# A Nanobody on a Biotin Carrier Domain: Reading an Interface Swap by Swap

The target is the biotin carboxyl carrier protein subunit of acetyl-CoA carboxylase from Pseudomonadota, which carries the enzyme's biotin cofactor during fatty acid synthesis. The binder is a nanobody. Every complex and every ranking described here was computed from predicted structures; nothing was tested at the bench.

Target sequence: TSTPLLGADSGVLVALEVAEGERVRAGQRVAILEAMKMEFEVKAPGGGIVRRLAASLGEPLEEGATLLFLEPTEDD

Starting nanobody: QVQLQESGGGLVQAGGSLRLSCAASGQTSSIKPMGWFRQAPGKEREFVALIQLRSGKTYYADSVQGRFTISRDNAETTVYLQMNSLKPEDTAVYYCAALRPGSQQFFDDSAYWGQGTQVTVSS

A model of the two together, with the target as the first chain:
């Protein structure tokens, strides 16, 4: 089943580098947020398949906002 | 320090309804998302529903979409899960969770967890 991936920082979503159905690896950059003229990378904490996008480009996001849902592909 | 306490679990016939509650106490002003997870015997804990406490946005697992509703009462930092049209497959221990500031996923060490409330749906 899929689980939410949340952003740790607030900011405007300036890049969304994955699409629904895409496989990602642990540490893969999936998004970039911008705050105070600095960019903050959002990386996948583990491998999985993107099942649902929950945020849009240009959207101002609060700390802890849901960005997407991952279905984990490896569990051991 | 945040403590979560679930209530409202029980035994119900298929097609029935239950309403779960989760009261948060302690340093609750830093909590931003809260949600419900469940674990059936022999299975891994799975996501059920999530609410963003500031915006009120909600998200549901596909298996419960349209049957379950998560809601909140921010005055008391309490979230609810209204479970309708219950099926035997919904039988599980239901856990309330609140994400620690700075975390990205609801892992054991990245969230506060309640002790769980049993929901049993008989056929």
């Amino acid at each position: 089943t899929s689980t939410p991936l949340l952003g740790a920082d607030s900011g405007v979503l300036v890049a969304l580098e994955v699409a629904e159905g895409e496989r990602v690896r642990a540490g893969q950059r999936v998004a970039i947020l911008e705050a105070m003229k600095m960019e903050f990378e959002v990386k996948a904490p583990g491998g999985g398949i993107v099942r649902r996008l929950a945020a849009s480009l240009g959207e101002p996001l609060e700390e802890g906002a849901t960005l997407l849902f991952l279905e984990p592909t490896e569990d051991d | 320090q945040v403590q979560l306490q679930e209530s409202g679990g029980g035994l119900v016939q298929a097609g029935g309804s239950l309403r779960l509650s989760c009261a948060a106490s302690g340093q609750t002003s830093s909590i931003k998302p809260m949600g419900w997870f469940r674990q059936a015997p022999g299975k891994e804990r799975e996501f059920v529903a999530l609410i963003q406490l500031r915006s009120g946005k909600t998200y549901y697992a596909d298996s419960v979409q349209g049957r379950f509703t998560i809601s909140r009462d921010n005055a008391e930092t309490t979230v609810y899960l209204q479970m309708n049209s219950l099926k035997p497959e919904d039988t599980a221990v239901y856990y309330c969770a609140a994400l620690r500031p700075g975390s990205q996923q609801f892992f054991d060490d990245s969230a506060y967890w309640g002790q769980g409330t049993q929901v049993t749906v008989s056929s």

Residues are numbered sequentially along each chain, not by an antibody scheme.

## The site before any change

The nanobody faces a patch of target strand residues (T3, P4, L5, L6, R52, E59, F69) bordered by loops that include A8, P45 and the stretch from E62 to T66. The patch is greasy in the middle and acidic at one edge.

In the starting model, binder F47 packed on target T3, P4 and F69, while binder L50 covered P4 and T66. Binder L99 and F106 both reached L6. Polar contacts framed this core: binder K57 and D62 formed salt bridges with target E59 and R52, and binder Q52 hydrogen-bonded to T66 and to the backbone of G64. In CDR3, binder Q104 paired backbone to backbone with target L6.

## CDR1 at E63 and CDR3 at L6

The first design combined two swaps, K32->R in CDR1 and Q104->T in CDR3. It scored above the starting design and became the baseline, with both swaps carried forward. Binder K32 had only packed on target E63; R32 packed there and also formed a salt bridge. T104 kept the backbone pairing with L6 and touched A8, but gave up Q104's contact with L5 and its hydrogen bond to the backbone of K43. Opposite charges at E63 probably helped, though the two swaps were not separated.

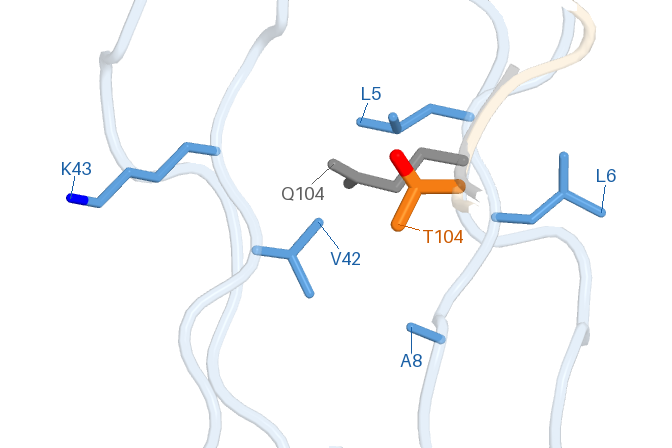
Close-up of Q104->T with target residues L5, L6, A8, V42 and K43; the old side chain is gray, the new one orange and the target blue. Here and below, any dashes link polar atoms that lie close in one sampled model; the text counts only contacts that most of the models share.

Three swaps came next: Y59->S in CDR2, with L99->W and T104->W in CDR3. Predicted affinity fell far below the baseline, which stayed as it was. S59 kept only F69 of the three target residues Y59 had covered (A54, T66, F69). W99 held L6 and added G64, while W104 lost the backbone pairing with L6 and packed among L6, G7, L33, V42 and L67. The whole pose shifted, and binder P33 came away from L6. A likely reason is bulk: two large tryptophans may not have fitted the old arrangement.

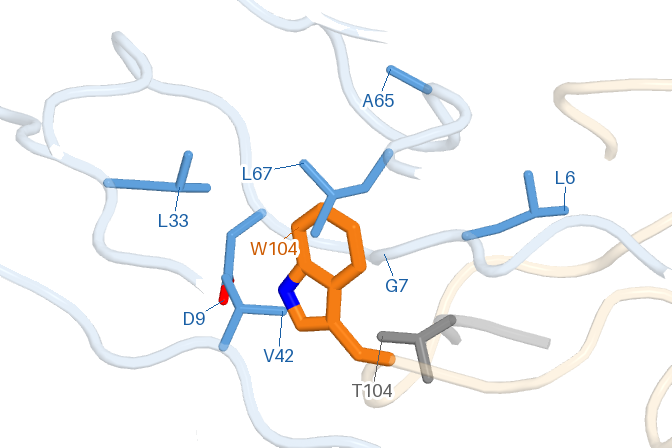
Close-up of T104->W with target residues L6, G7, D9, L33, V42, A65 and L67.

Another design paired S55->Y in CDR2 with T104->R in CDR3. It too scored far below the baseline and was dropped. In the baseline, S55 hydrogen-bonded to target E62, and T104 sat against L6 and A8. The new complex could not be modelled with confidence, so its contacts cannot be read. One plausible inference is that a long, charged arginine suited the greasy surroundings of L6 poorly.

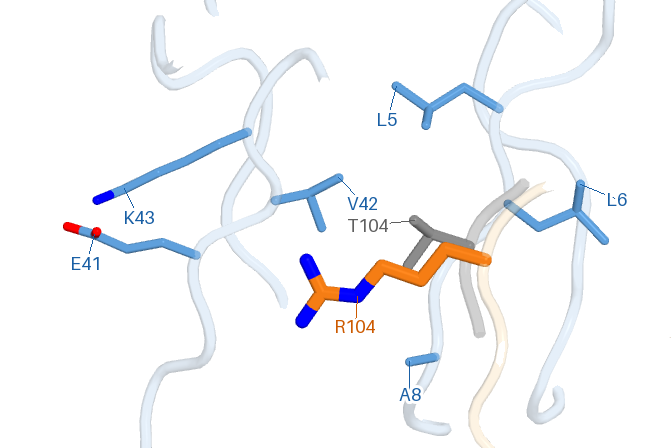
Close-up of T104->R with target residues L5, L6, A8, E41, V42 and K43.

The following design made R32->K, Q52->N and T104->S together. The result was again far below the baseline, and none of the three was kept. R32 had held target E63 by packing and charge, and Q52 had bonded to G64 and T66 while packing on A65. No trustworthy placement emerged for the variant. Asparagine is shorter than glutamine and may have reached those loop residues less well, but the trio cannot be untangled.

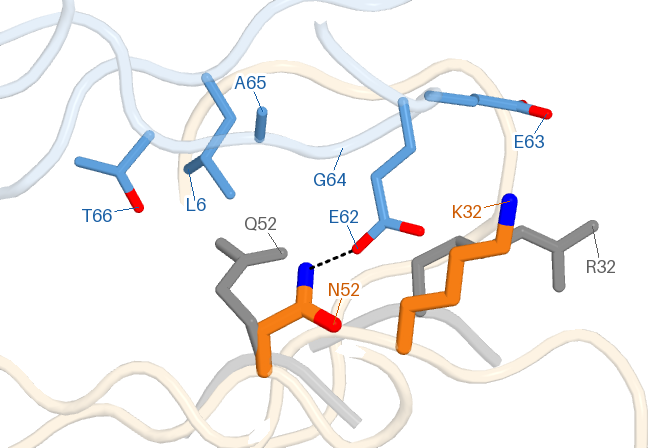
Close-up of Q52->N and R32->K with target residues L6, E62, E63, G64, A65 and T66.

## The CDR3 turn and the acidic edge

Two neighboring CDR3 residues changed next, P101->G and G102->P. The design scored below the baseline, which was retained. Neither position had more than a glancing contact with the target, near A8 and E63, and that remained so. The differences lay elsewhere: binder L50 lost T66, Q52 lost A65 and Q105 lost L5, while F107 gained T3. Since glycine is flexible and proline rigid, exchanging them may have reshaped the loop.

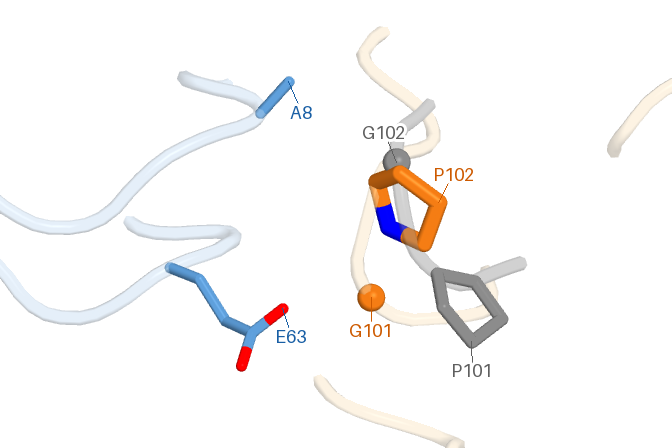
Close-up of P101->G and G102->P with target residues A8 and E63.

R32->K then returned, this time with S55->G. Predicted affinity dropped far below the baseline, and both swaps were discarded. R32 had bridged target E63, and S55 had bonded to E62, a bond that glycine, having no side chain, could not replace. The pose was once more too uncertain to interpret. Lysine retains the positive charge, so charge alone does not account for the drop.

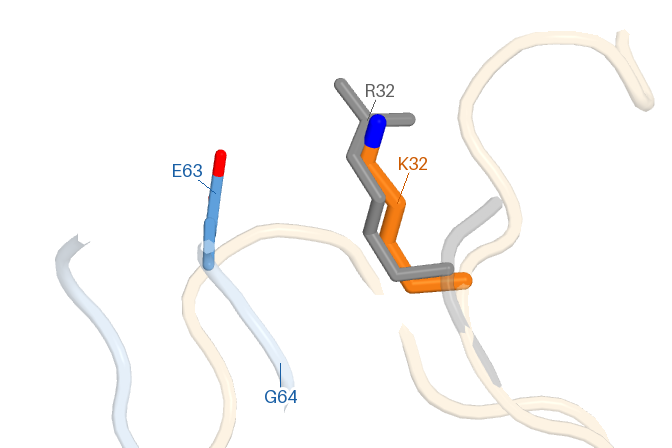
Close-up of R32->K with target residues E63 and G64.

## From the T66 loop to A8

A single swap followed, Q52->E in CDR2. It scored above the baseline and took its place, so E52 was carried forward. The side chain still packed on target A65 and hydrogen-bonded to T66, but its bond to the backbone of G64 gave way to one with the backbone of T66. Binder Q105 gained a bond to the backbone of P4, while R32 lost its packing on E63 and S55 its bond to E62. This mixed exchange does not fully explain the gain, especially as E52 added negative charge near an acidic edge.

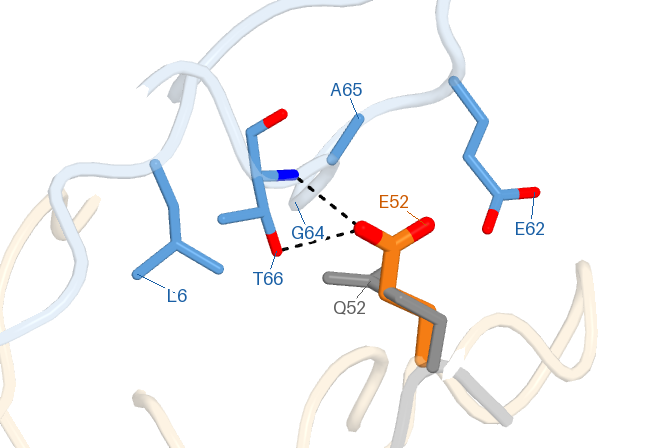
Close-up of Q52->E with target residues L6, E62, G64, A65 and T66.

S103->G, in CDR3, was also tried alone. It scored about level with the baseline and was not adopted. S103 had only brushed target A8, and G103 did little more, grazing L6, G7 and A8. Elsewhere, R32 recovered its packing and salt bridge with E63, but L50 lost T66 and Q105 lost both L5 and the backbone of P4. A side chain with so little contact probably had little to lose.

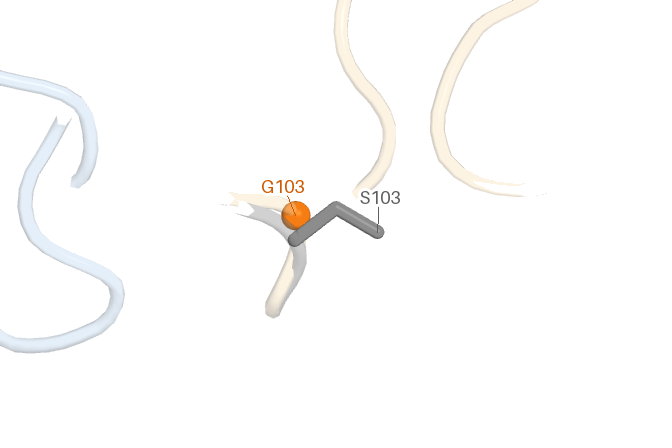
Close-up of S103->G, with no target residue near enough to be drawn.

Three CDR2 swaps were then combined: R54->L, S55->G and Y59->W. The design scored below the baseline and was set aside. W59 kept all of Y59's contacts, and added packing on target R52 and a hydrogen bond to T66. L54 still packed on E62, though without arginine's charge. Meanwhile the salt bridge between binder K57 and target E59 disappeared, as did F106's packing on L6. Those losses may have outweighed what tryptophan gained.

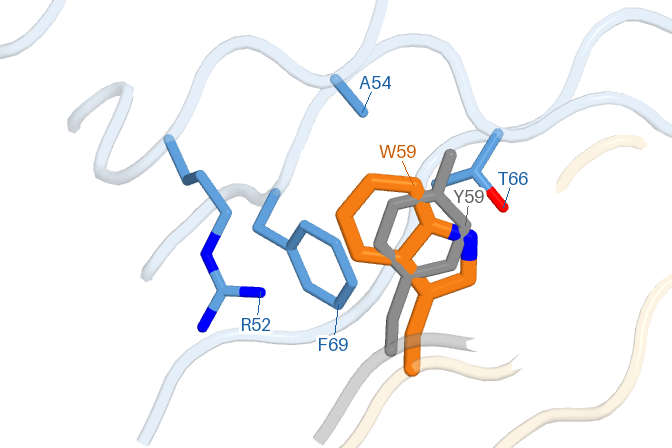
Close-up of Y59->W with target residues R52, A54, T66 and F69.

## CDR1 at G64 and CDR3 at P45

The next design brought together P33->T in CDR1 with S103->A and S110->G in CDR3. It scored above the baseline and replaced it, carrying all three swaps forward. P33 had packed on target L6; T33 instead hydrogen-bonded to the backbone of G64, something proline's side chain cannot do. A103 made only light contact, and position 110 touched nothing before or after. The new polar contact is a reasonable candidate for the gain, but no variant isolated it.

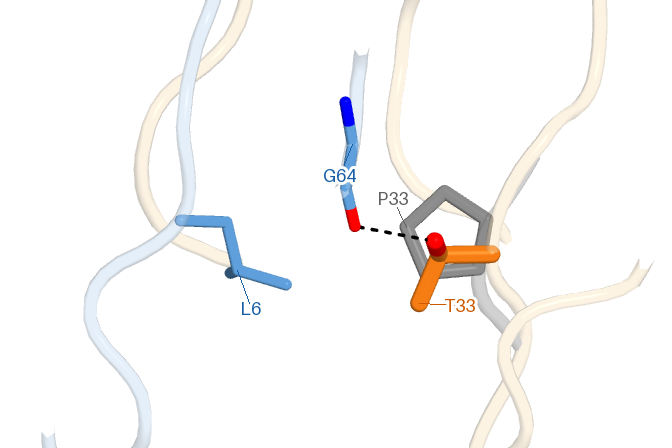
Close-up of P33->T with target residues L6 and G64.

A103->M and Q105->V, both in CDR3, came next. Predicted affinity fell far below the baseline, which stood. M103 only skimmed target P4 and L6. Q105 had packed on P45; V105 lost that contact and made a backbone hydrogen bond to T3. Binder F47 also let go of T3, and R54 of E62. The larger methionine and the shorter valine may together have unsettled the loop.

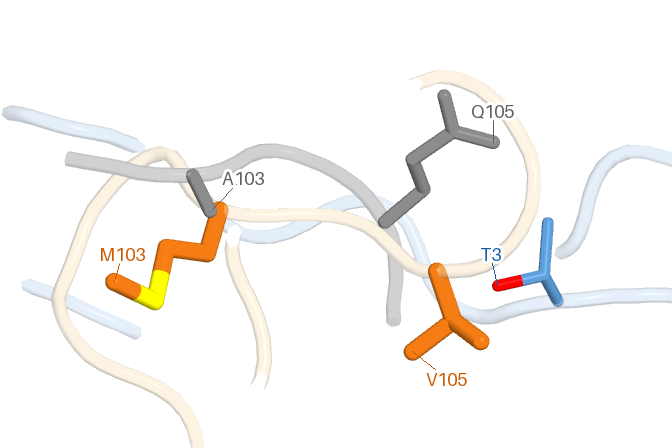
Close-up of Q105->V and A103->M with target residue T3, the old binder laid onto the new pose.

R54->H was then joined to a second trial of T104->W. The pair scored below the baseline and went no further. H54 exchanged packing on target E62 for a hydrogen bond, and W104 kept both the backbone pairing with L6 and the packing on A8. On paper almost nothing was lost, so the contacts do not explain the result.

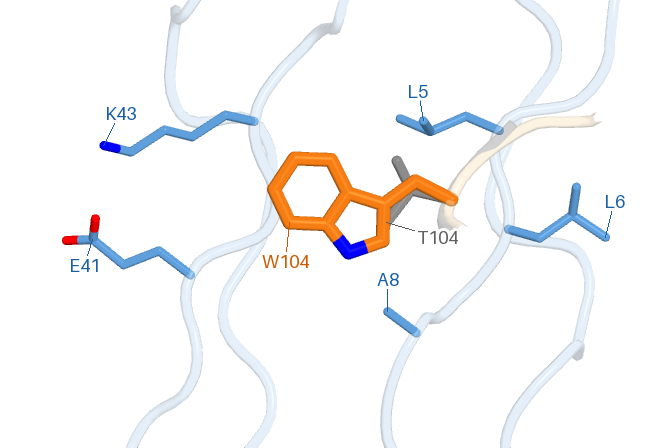
Close-up of T104->W with target residues L5, L6, A8, E41 and K43.

## CDR2 over P4 and T66

L50->A was tested by itself. It scored far below the baseline and was rejected. L50 had packed on target P4, whereas A50 made no steady contact. E52 also lost both hydrogen bonds at T66 and was left near E62, a like charge. The simplest inference is that alanine was too small to fill the space over P4.

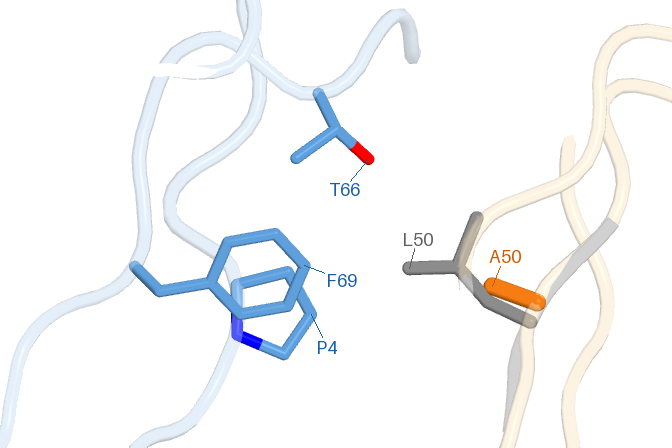
Close-up of L50->A with target residues P4, T66 and F69.

E52->N, likewise a lone swap, also ended far below the baseline, and E52 stayed. The glutamate had packed on target A65 and bonded to both the side chain and backbone of T66. N52 merely grazed G64 and A65, probably because its side chain is shorter.

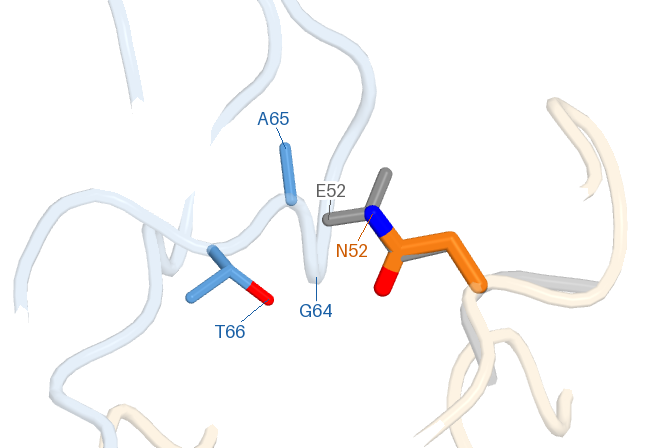
Close-up of E52->N with target residues G64, A65 and T66.

E52->Q was then paired with T104->G. This design scored below the baseline, and neither swap was kept. Q52 reproduced every listed contact of E52. G104 preserved the backbone pairing with target L6 but, lacking a side chain, lost the packing on A8, which may be part of the cost.

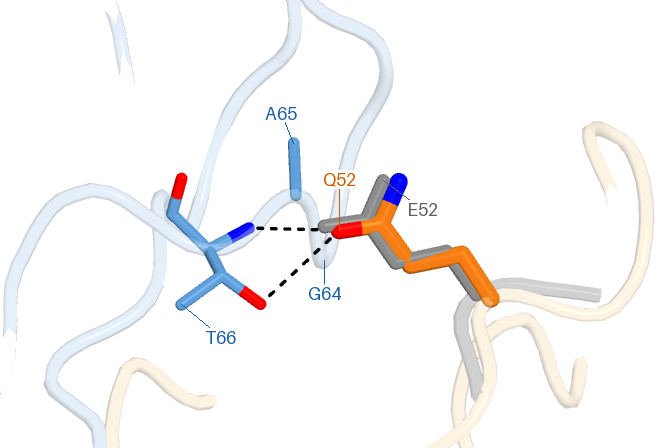
Close-up of E52->Q with target residues G64, A65 and T66.

## The rim at E62, E63 and P45

One design altered three rim positions: R32->H, R54->N and Q105->M. It scored far below the baseline, which remained unchanged. In that baseline, R32 packed on target E63, R54 on E62 and Q105 on P45. The variant had no reliable pose to compare. Replacing two arginines beside two glutamates removed favorable charge, a probable but unproven cause.

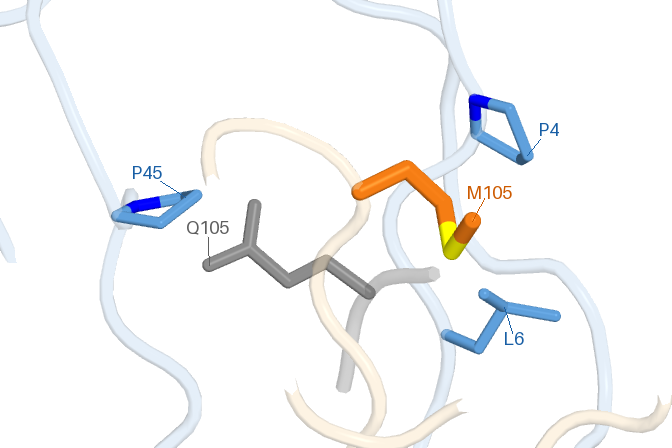
Close-up of Q105->M with target residues P4, L6 and P45, the variant laid onto the earlier design's pose.

## The best design

The last baseline was the best overall, with predicted affinity far above the starting design. It carried K32->R, P33->T, Q52->E, S103->A, Q104->T and S110->G, and its interface was modelled with confidence.

Final nanobody: QVQLQESGGGLVQAGGSLRLSCAASGQTSSIRTMGWFRQAPGKEREFVALIELRSGKTYYADSVQGRFTISRDNAETTVYLQMNSLKPEDTAVYYCAALRPGATQFFDDGAYWGQGTQVTVSS

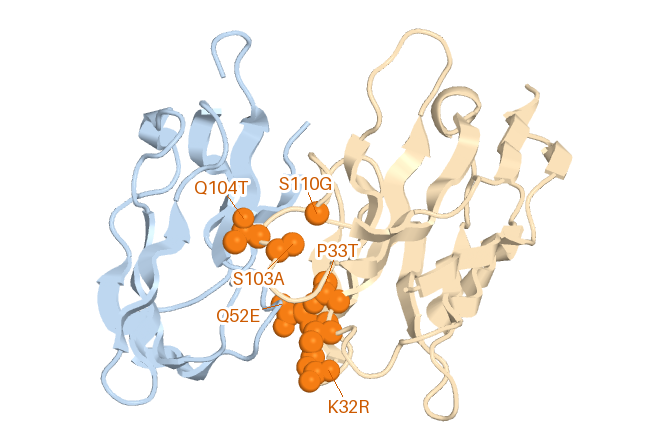
The whole final complex, with the target pale blue, the binder pale orange and the side chains that differ from the start shown as orange spheres.

## What this target wants from a binder

The predictions favor a greasy center with polar, well-fitted edges. Binder position 50 has the clearest lesson: it needs a side chain of leucine's size over target P4, since alanine alone cost a great deal. Position 52 is nearly as clear. It wants glutamate, which beat glutamine in a direct comparison, while asparagine fell far short; the side chain must reach A65 and T66.

At position 104, threonine is the best supported choice, pairing through its backbone with L6 and packing on A8. Tryptophan, arginine, serine and glycine all appeared in weaker designs, but always with other swaps. Position 32 seems to favor arginine facing E63, and position 54 arginine near E62, with the same caution. Threonine at 33 offers a bond to the G64 backbone. Tyrosine at 59 and glutamine at 105 are best left alone on present evidence, as is the P101-G102 pair.

Position 103 tolerated glycine and came through well as alanine, so it asks for little beyond, perhaps, staying small. What to avoid is shortening the side chains that reach P4 and T66, and, more tentatively, crowding L6 with bulk or charge or giving up positive charge along the acidic edge.